Researcher: What is the target?

Modeller: The flagellar assembly factor FliW from Paludibaculum, possibly just one domain of it.

Researcher: And the site?

Modeller: A broad surface of strands and loops, with hydrophobic patches and scattered charges.

Researcher: The target sequence is MQAIQTAYFGEVSFPEASVIRFERGLPGFEHETAFVSISREDCAPLIFLQSLATPKLCFVTMSVLPLCAGYQIDMQPDELSALRLPADCKPGIGSEFACLAIISVGEDGPPTANLMAPLVIHVPGSRAVQIIQADPAYQLRHPIGGPACS

The starting design, a 73-residue minibinder, is MSEEDLFERALKILEKYQKKEKKEFKNDKEYQEQKKRYADGLQRRLKERGIDEDVDASDTLPLPPGMLDVLDE

How should I read your answers?

Modeller: All structures and binding outcomes here are computed, not measured. Each round alters the running best, initially the starting design. Substitutions are always in the binder, and the partners they touch belong to the target.

Researcher: We begin with p.Leu6Ile, p.Tyr38Arg and p.Leu46Tyr. Leu6, in the first helix, touches target Ala44 and Pro45. In the second, Tyr38 lies against Pro27, Phe59 and Ile102, and Leu46 against Met116 and Ile132. What happens?

Modeller: Predicted binding is weaker, so the starting design stays. Ile6 loses Ala44, Arg38 trades its hydrophobic partners for Phe29 and hydrogen bonds, and Tyr46 reaches further, to Asn114 and Leu140. The contacts single out no cause.

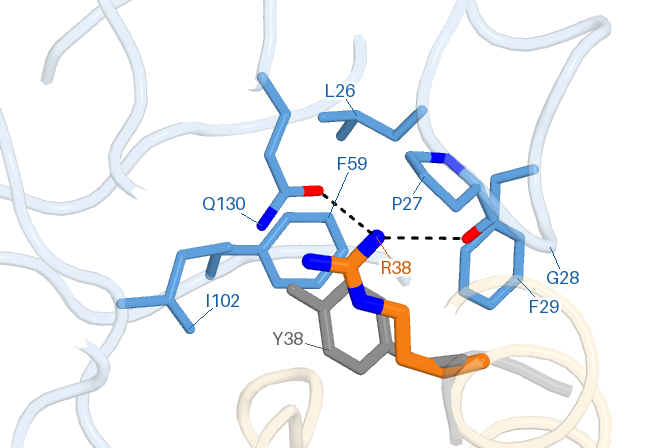
p.Tyr38Arg near target Pro27, Phe59 and Ile102, with the old side chain gray, the new one orange and target residues blue. In every panel, a dashed line is a polar contact in that particular model; the description keeps to bonds found in a majority of the models.

Researcher: What about p.Ala10Met, p.Tyr17Trp and p.Thr60Ala? On the first helix, Ala10 touches target Pro45 and Leu46, and Tyr17 touches Val105. Thr60, in the long loop, hydrogen-bonds through its backbone to Ser104.

Modeller: Together they are predicted to improve binding, and are carried forward. Met10 additionally reaches target Met62, Trp17 settles on Val60, and Ala60 loses the hydrogen bond. The larger side chains may fill hydrophobic space better.

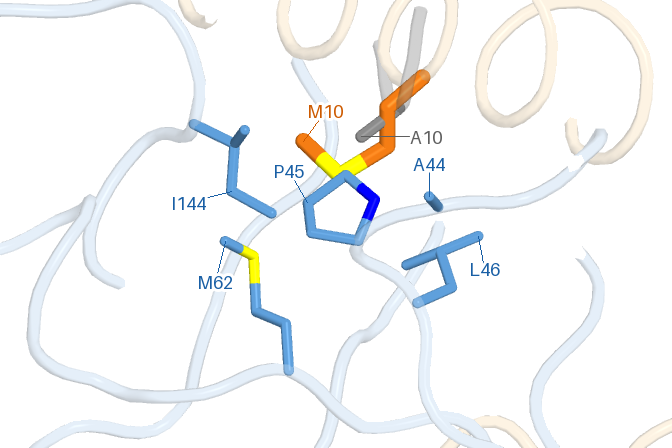
p.Ala10Met beside target Pro45, Leu46 and Met62.

Researcher: Next come p.Leu14Met, p.Glu30Tyr, p.Leu42Met and p.Leu63Arg. Leu14 touches target Leu46, Ile103, Val105 and Pro111; Glu30 pairs with Lys56; Leu42 touches Pro27. Leu63, in the loop, nestles among Tyr8, Phe9, Phe48, Cys58 and Val60.

Modeller: This is expected to be a weaker binder, and is dropped. Met14 loses Val105, Tyr30 loses the salt bridge, and Met42 gains neighbours. Arg63 keeps only Tyr8 and a backbone bond to Cys58, plausibly because its charge suits that hydrophobic pocket poorly.

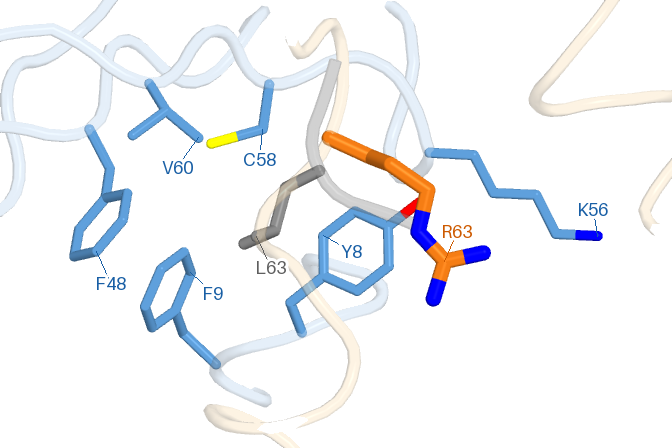
p.Leu63Arg with target Tyr8, Phe9, Phe48 and Val60.

Researcher: And p.Leu6Lys, p.Glu15Lys, p.Leu61Gly and p.Leu68Phe? Leu6 now only grazes the target, and Glu15 has no steady partner. Leu61 lies along target Val60 and Ile103 to Val105, while Leu68, in the third helix, touches Tyr8 and Phe9.

Modeller: The predicted effect is positive, and all four join the running best. Lys6 stays peripheral, Lys15 meets Pro111 and Gly61 sheds packing. Phe68 adds Arg40, Cys43 and Phe48, so its ring may fit this aromatic patch better, though it isn't tested alone.

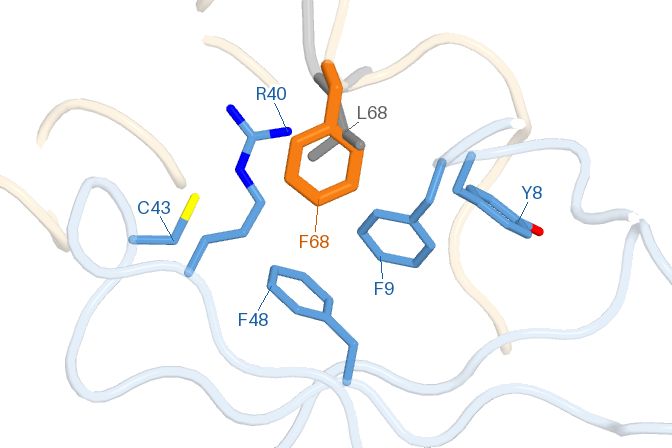
p.Leu68Phe among target Tyr8, Phe9, Arg40, Cys43 and Phe48.

Researcher: What does p.Pro62Ile do? That loop proline rests on target Leu57 and Phe59.

Modeller: It is predicted to improve binding, so it is kept. Ile62 holds both partners and adds Phe29. The branched side chain probably covers this patch more fully, and removing proline may also relax the backbone.

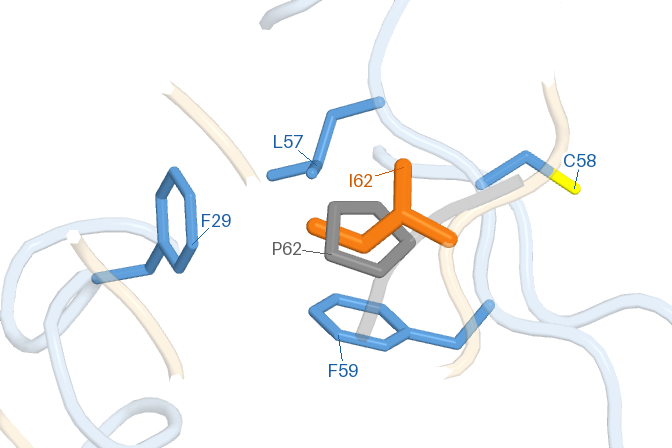
p.Pro62Ile against target Phe29, Leu57 and Phe59.

Researcher: Then p.Arg49Lys? Arg49, ending the second helix, forms salt bridges with target Asp78 and Glu79 and touches Ile132.

Modeller: Predicted binding is about the same, and the running best stands. Lys49 keeps Asp78 and Ile132, suggesting the Glu79 bridge is dispensable.

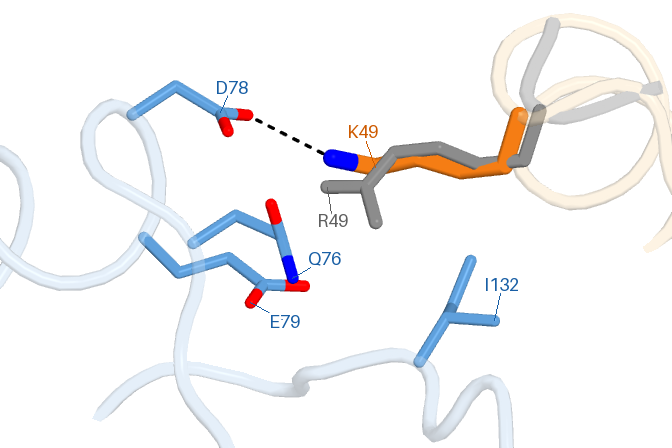
p.Arg49Lys near target Asp78, Glu79 and Ile132.

Researcher: Consider p.Gln34Leu, p.Glu53Val and p.Leu63Met. Gln34 touches target Phe29, Glu53 touches Met116 and pairs with Arg141, and Leu63 fills its pocket.

Modeller: The predicted effect is neutral, so none is adopted. Leu34 adds Lys56, and Val53 exchanges its partners for Leu140. Met63 retains every pocket contact, as might be expected of another flexible hydrophobic side chain.

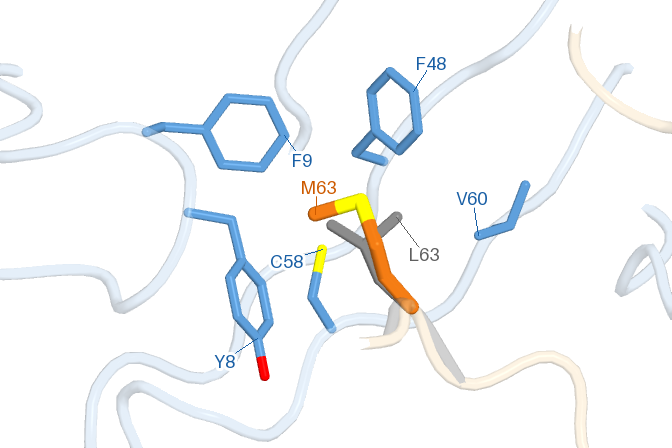
p.Leu63Met with target Tyr8, Phe9, Phe48, Cys58 and Val60.

Researcher: How about p.Leu42Arg, where the second helix rests on target Pro27?

Modeller: That is predicted to impair binding, and Leu42 stays. Arg42 still touches Pro27 and hydrogen-bonds to Gln130, but binder Leu46 loses Ile132 and binder Arg49 loses Asp78. The long, charged side chain may unsettle this helix's fit.

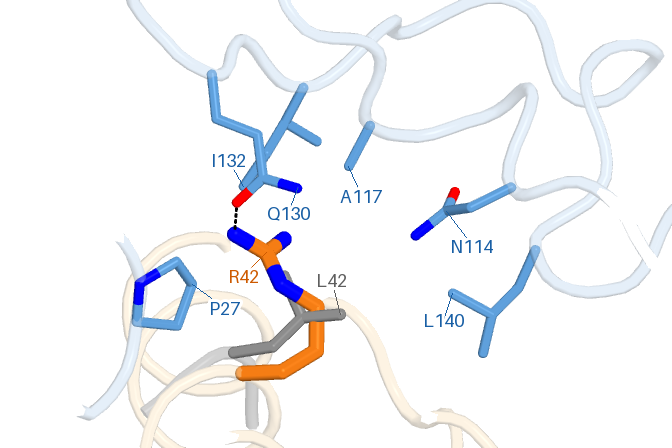
p.Leu42Arg near target Pro27, Gln130 and Ile132.

Researcher: Now p.Gln18Asp, p.Arg45Glu, p.Glu53Asn and p.Ala60Glu. Gln18 hydrogen-bonds to the target backbone at Gly106 and Gly109. Arg45 touches Pro27 and pairs with target Glu30, Glu53 pairs with Arg141, and Ala60 grazes Ser104.

Modeller: Predicted binding is far weaker, and the set is discarded. Glu60 gains a backbone bond, but Asp18 loses both hydrogen bonds and Asn53 the salt bridge. Glu45 sits near the like charge of target Glu30, so repulsion probably compounds those losses.

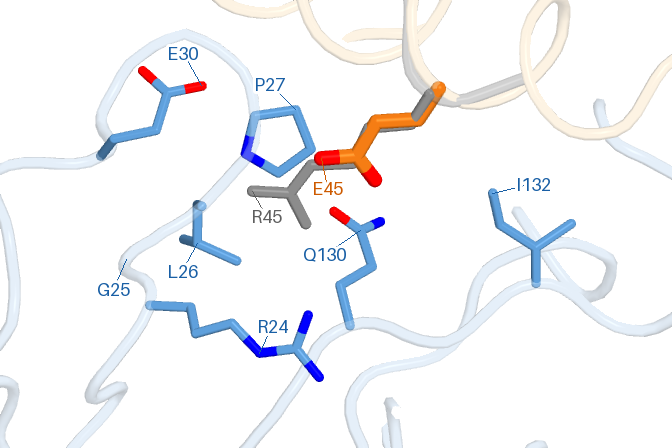
p.Arg45Glu near target Arg24, Pro27 and Glu30.

Researcher: And p.Ser58Gly? This loop serine only brushes target Ser104 to Gly106.

Modeller: Little change in binding is predicted, so Ser58 remains. Gly58 is similarly peripheral, and the serine side chain seems to contribute little.

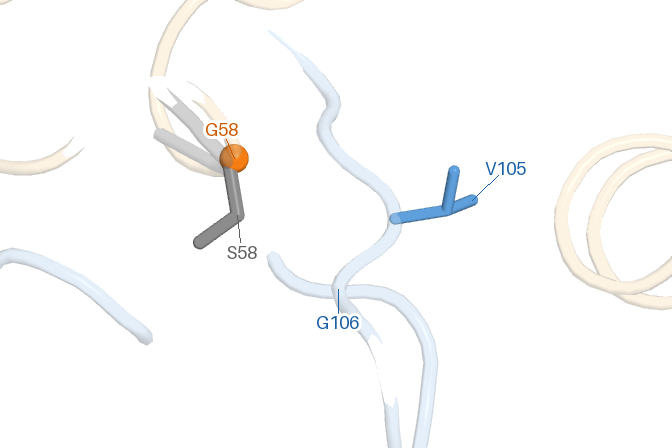
p.Ser58Gly beside target Val105 and Gly106.

Researcher: What of p.Trp17Tyr, p.Ala60Thr, p.Gly61Leu and p.Phe68Leu? Trp17 touches target Val60 and Val105, Ala60 grazes Ser104, Gly61 bonds to the Val60 backbone, and Phe68 covers the aromatic patch.

Modeller: The result is expected to be a weaker binder and is set aside. Leu61 gains packing and a backbone bond, and Thr60 remains marginal. Tyr17 hardly reaches Val105, and Leu68 keeps only Tyr8 and Phe9. Lost aromatic coverage may outweigh the gains.

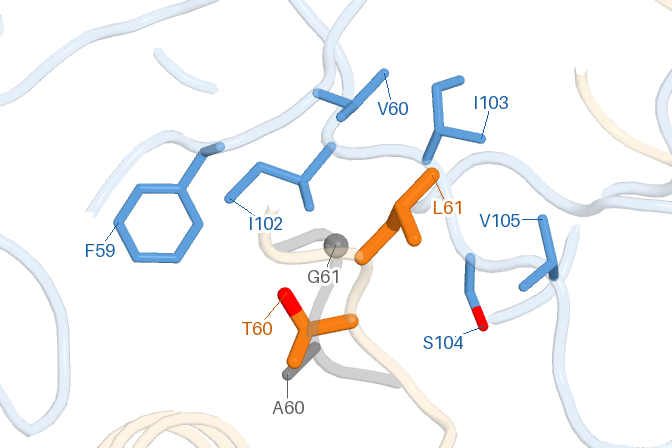
p.Gly61Leu and p.Ala60Thr near target Val60, Ile103 and Val105.

Researcher: Take p.Arg9Ile, p.Leu11Gln, p.Ile62Leu and p.Phe68Tyr. Arg9 bonds to target Glu41 and Asp42, and Leu11 touches Ile144 and Gly145. Ile62 spans Phe29, Leu57 and Phe59, and Phe68 sits in its patch.

Modeller: The predicted effect is negative, leaving the running best unchanged. Ile9 loses the polar bonds, Gln11 swaps packing for a hydrogen bond, and Leu62 loses Phe29. Tyr68 loses Arg40, Cys43 and Phe48, perhaps because its hydroxyl fits poorly. Any of these could contribute.

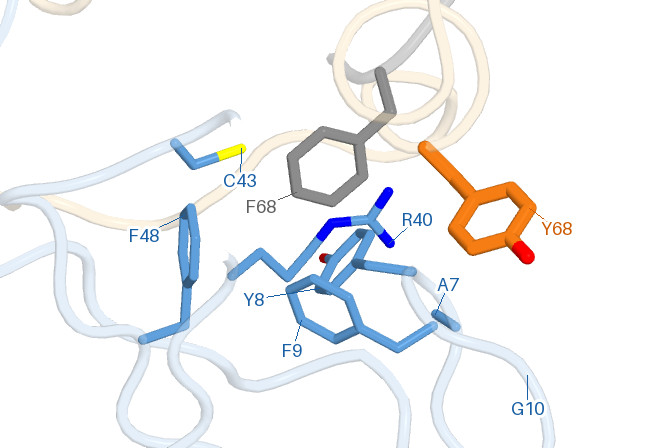
p.Phe68Tyr with target Tyr8, Phe9, Cys43 and Phe48.

Researcher: What about p.Lys6Leu, p.Gln34Phe and p.Gly61Leu? Lys6 skims target Glu41, Ala44 and Pro45, Gln34 touches Phe29, and Gly61 has its backbone bond to Val60.

Modeller: These are predicted to impair binding and are not retained. Leu6 stays marginal, while Phe34 and Leu61 both gain contacts. Binder Trp17 loses Val105, which Leu61 now touches, so crowding is possible, but the contacts give no clear explanation.

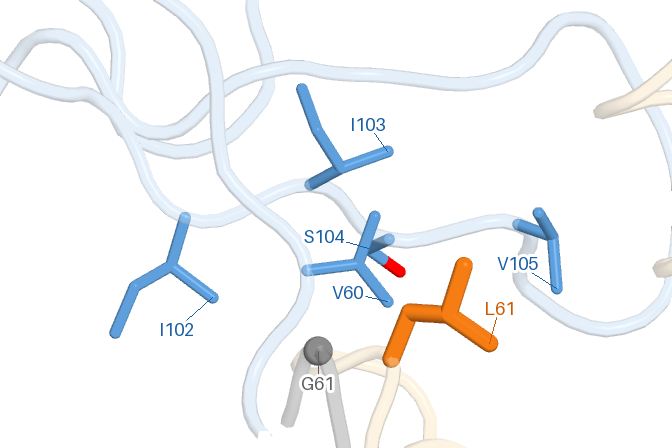
p.Gly61Leu near target Val60, Ile103 and Val105.

Researcher: And p.Tyr38Glu? The ring touches target Pro27, Phe29, Phe59 and Ile102, and its hydroxyl bonds to Gln130.

Modeller: Predicted binding is essentially unchanged, and Tyr38 stays. Glu38 keeps only Phe29 and Phe59. The contacts don't explain this tolerance, but the ring appears inessential.

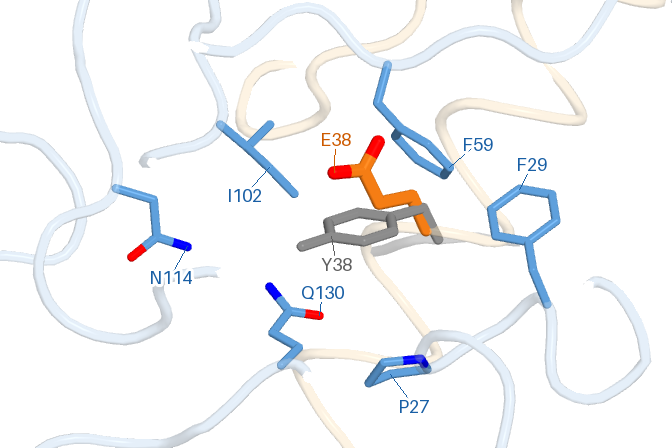
p.Tyr38Glu near target Pro27, Phe29, Phe59 and Gln130.

Researcher: Does p.Asp56Pro matter? That loop aspartate scarcely reaches target Arg141.

Modeller: No appreciable effect is predicted, so it isn't adopted. Pro56 is just as marginal, suggesting the charge there does little.

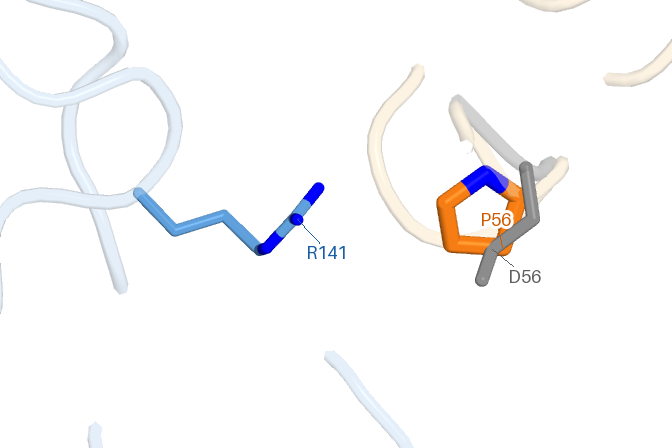
p.Asp56Pro beside target Arg141.

Researcher: Next are p.Arg45Met, p.Glu53Asp and p.Ser58Asp. Arg45 touches Pro27 and pairs with target Glu30, though close to positive Arg24. Glu53 pairs with Arg141, and Ser58 brushes the Val105 loop.

Modeller: This is expected to be a comparable binder, and the running best holds. Met45 packs against Pro27 and Ile132, Asp53 loses its bridge, and Asp58 touches Gly106. Hydrophobic contact and relief from Arg24 may offset the lost salt bridges.

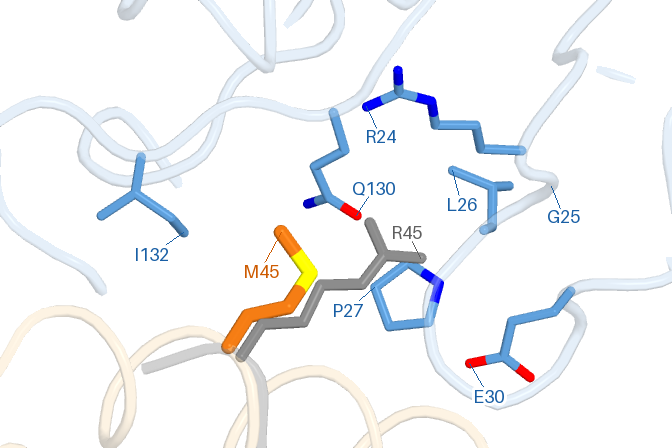
p.Arg45Met near target Arg24, Pro27, Glu30 and Ile132.

Researcher: What about p.Gln32Met, p.Arg49Lys and p.Met67Phe? Neither Gln32 nor Met67 has a steady partner, while Arg49 pairs with target Asp78 and Glu79.

Modeller: Predicted binding is stronger, and all three are carried forward. Met32 remains unengaged, Lys49 keeps Asp78, and Phe67, in the third helix, reaches target Phe48. Since p.Arg49Lys alone looked neutral, the new aromatic contact is a plausible cause, though Met32 could act indirectly.

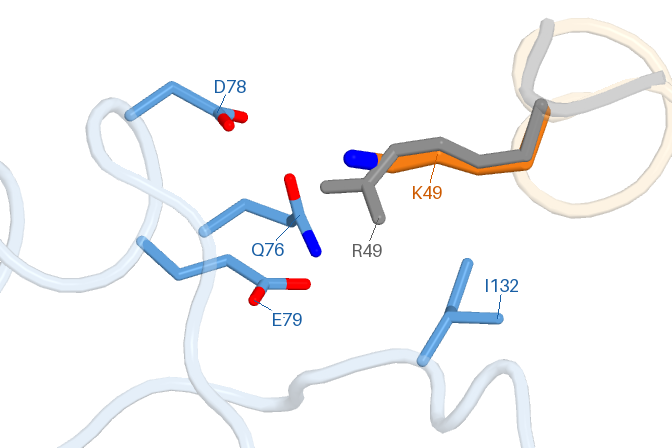
p.Arg49Lys with target Asp78, Glu79 and Ile132.

Researcher: And p.Lys6Tyr, p.Leu14Val, p.Leu42Met and p.Gly61Val? Lys6 is peripheral, and Leu14 touches target Leu46, Ile103, Pro111 and Ile144. Leu42 rests on Pro27, and Gly61 bonds to Val60.

Modeller: The predicted effect is strongly negative, so they are rejected. Tyr6 bonds to Glu41 and Met42 adds Ala117, but Val14 keeps only Pro111, and Val61 replaces the backbone bond with packing. Shortening residue 14 probably leaves a hydrophobic gap, and Val61 may distort the loop.

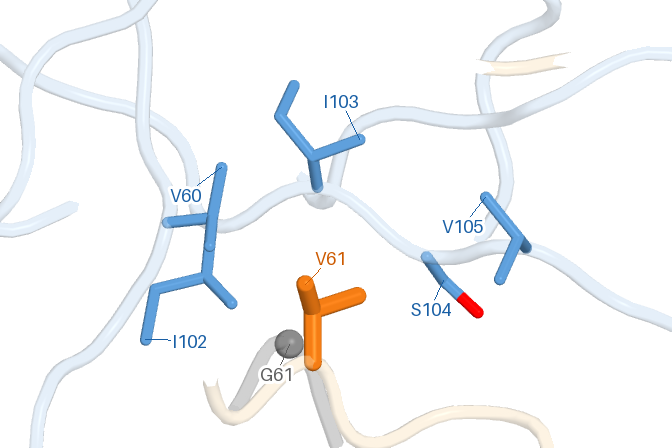
p.Gly61Val near target Val60, Ile103 and Ser104.

Researcher: Which design comes out best overall?

Modeller: The one made with p.Gln32Met, p.Arg49Lys and p.Met67Phe. It is expected to be a far stronger binder than the start, and its interface is predicted with confidence.

Its sequence is MSEEDKFERMLKILKKWQKKEKKEFKNDKEYMEQKKRYADGLQRRLKEKGIDEDVDASDAGILPPGFFDVLDE

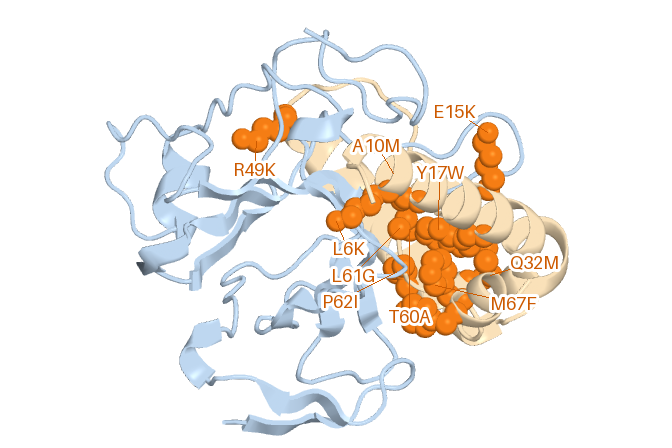
The whole final complex, with the target pale blue, the binder pale orange and side chains that differ from the start as orange spheres.

Researcher: So what does this target want from a binder?

Modeller: The predictions favor well-fitted hydrophobic side chains, though most evidence comes from grouped substitutions. On the binder's first helix, that means Met10, Leu14 and Trp17 over the surface around target Leu46, Val60 and Ile103. In the loop, they favor Gly61, Ile62 against target Phe29, Leu57 and Phe59, and leucine or methionine at 63. Binder Phe67 and Phe68 suit the aromatic patch around target Phe48.

The favored designs also retain polar anchors: binder Arg9 by target Glu41, Gln18 on the Gly106 loop, and arginine or lysine at 49 by target Asp78. Binder positions 38, 56 and 58 tolerate the changes tried. The predictions argue against arginine at 42 and, less directly, arginine at 63, glutamate at 45, a shorter side chain at 14 and bulk at 61.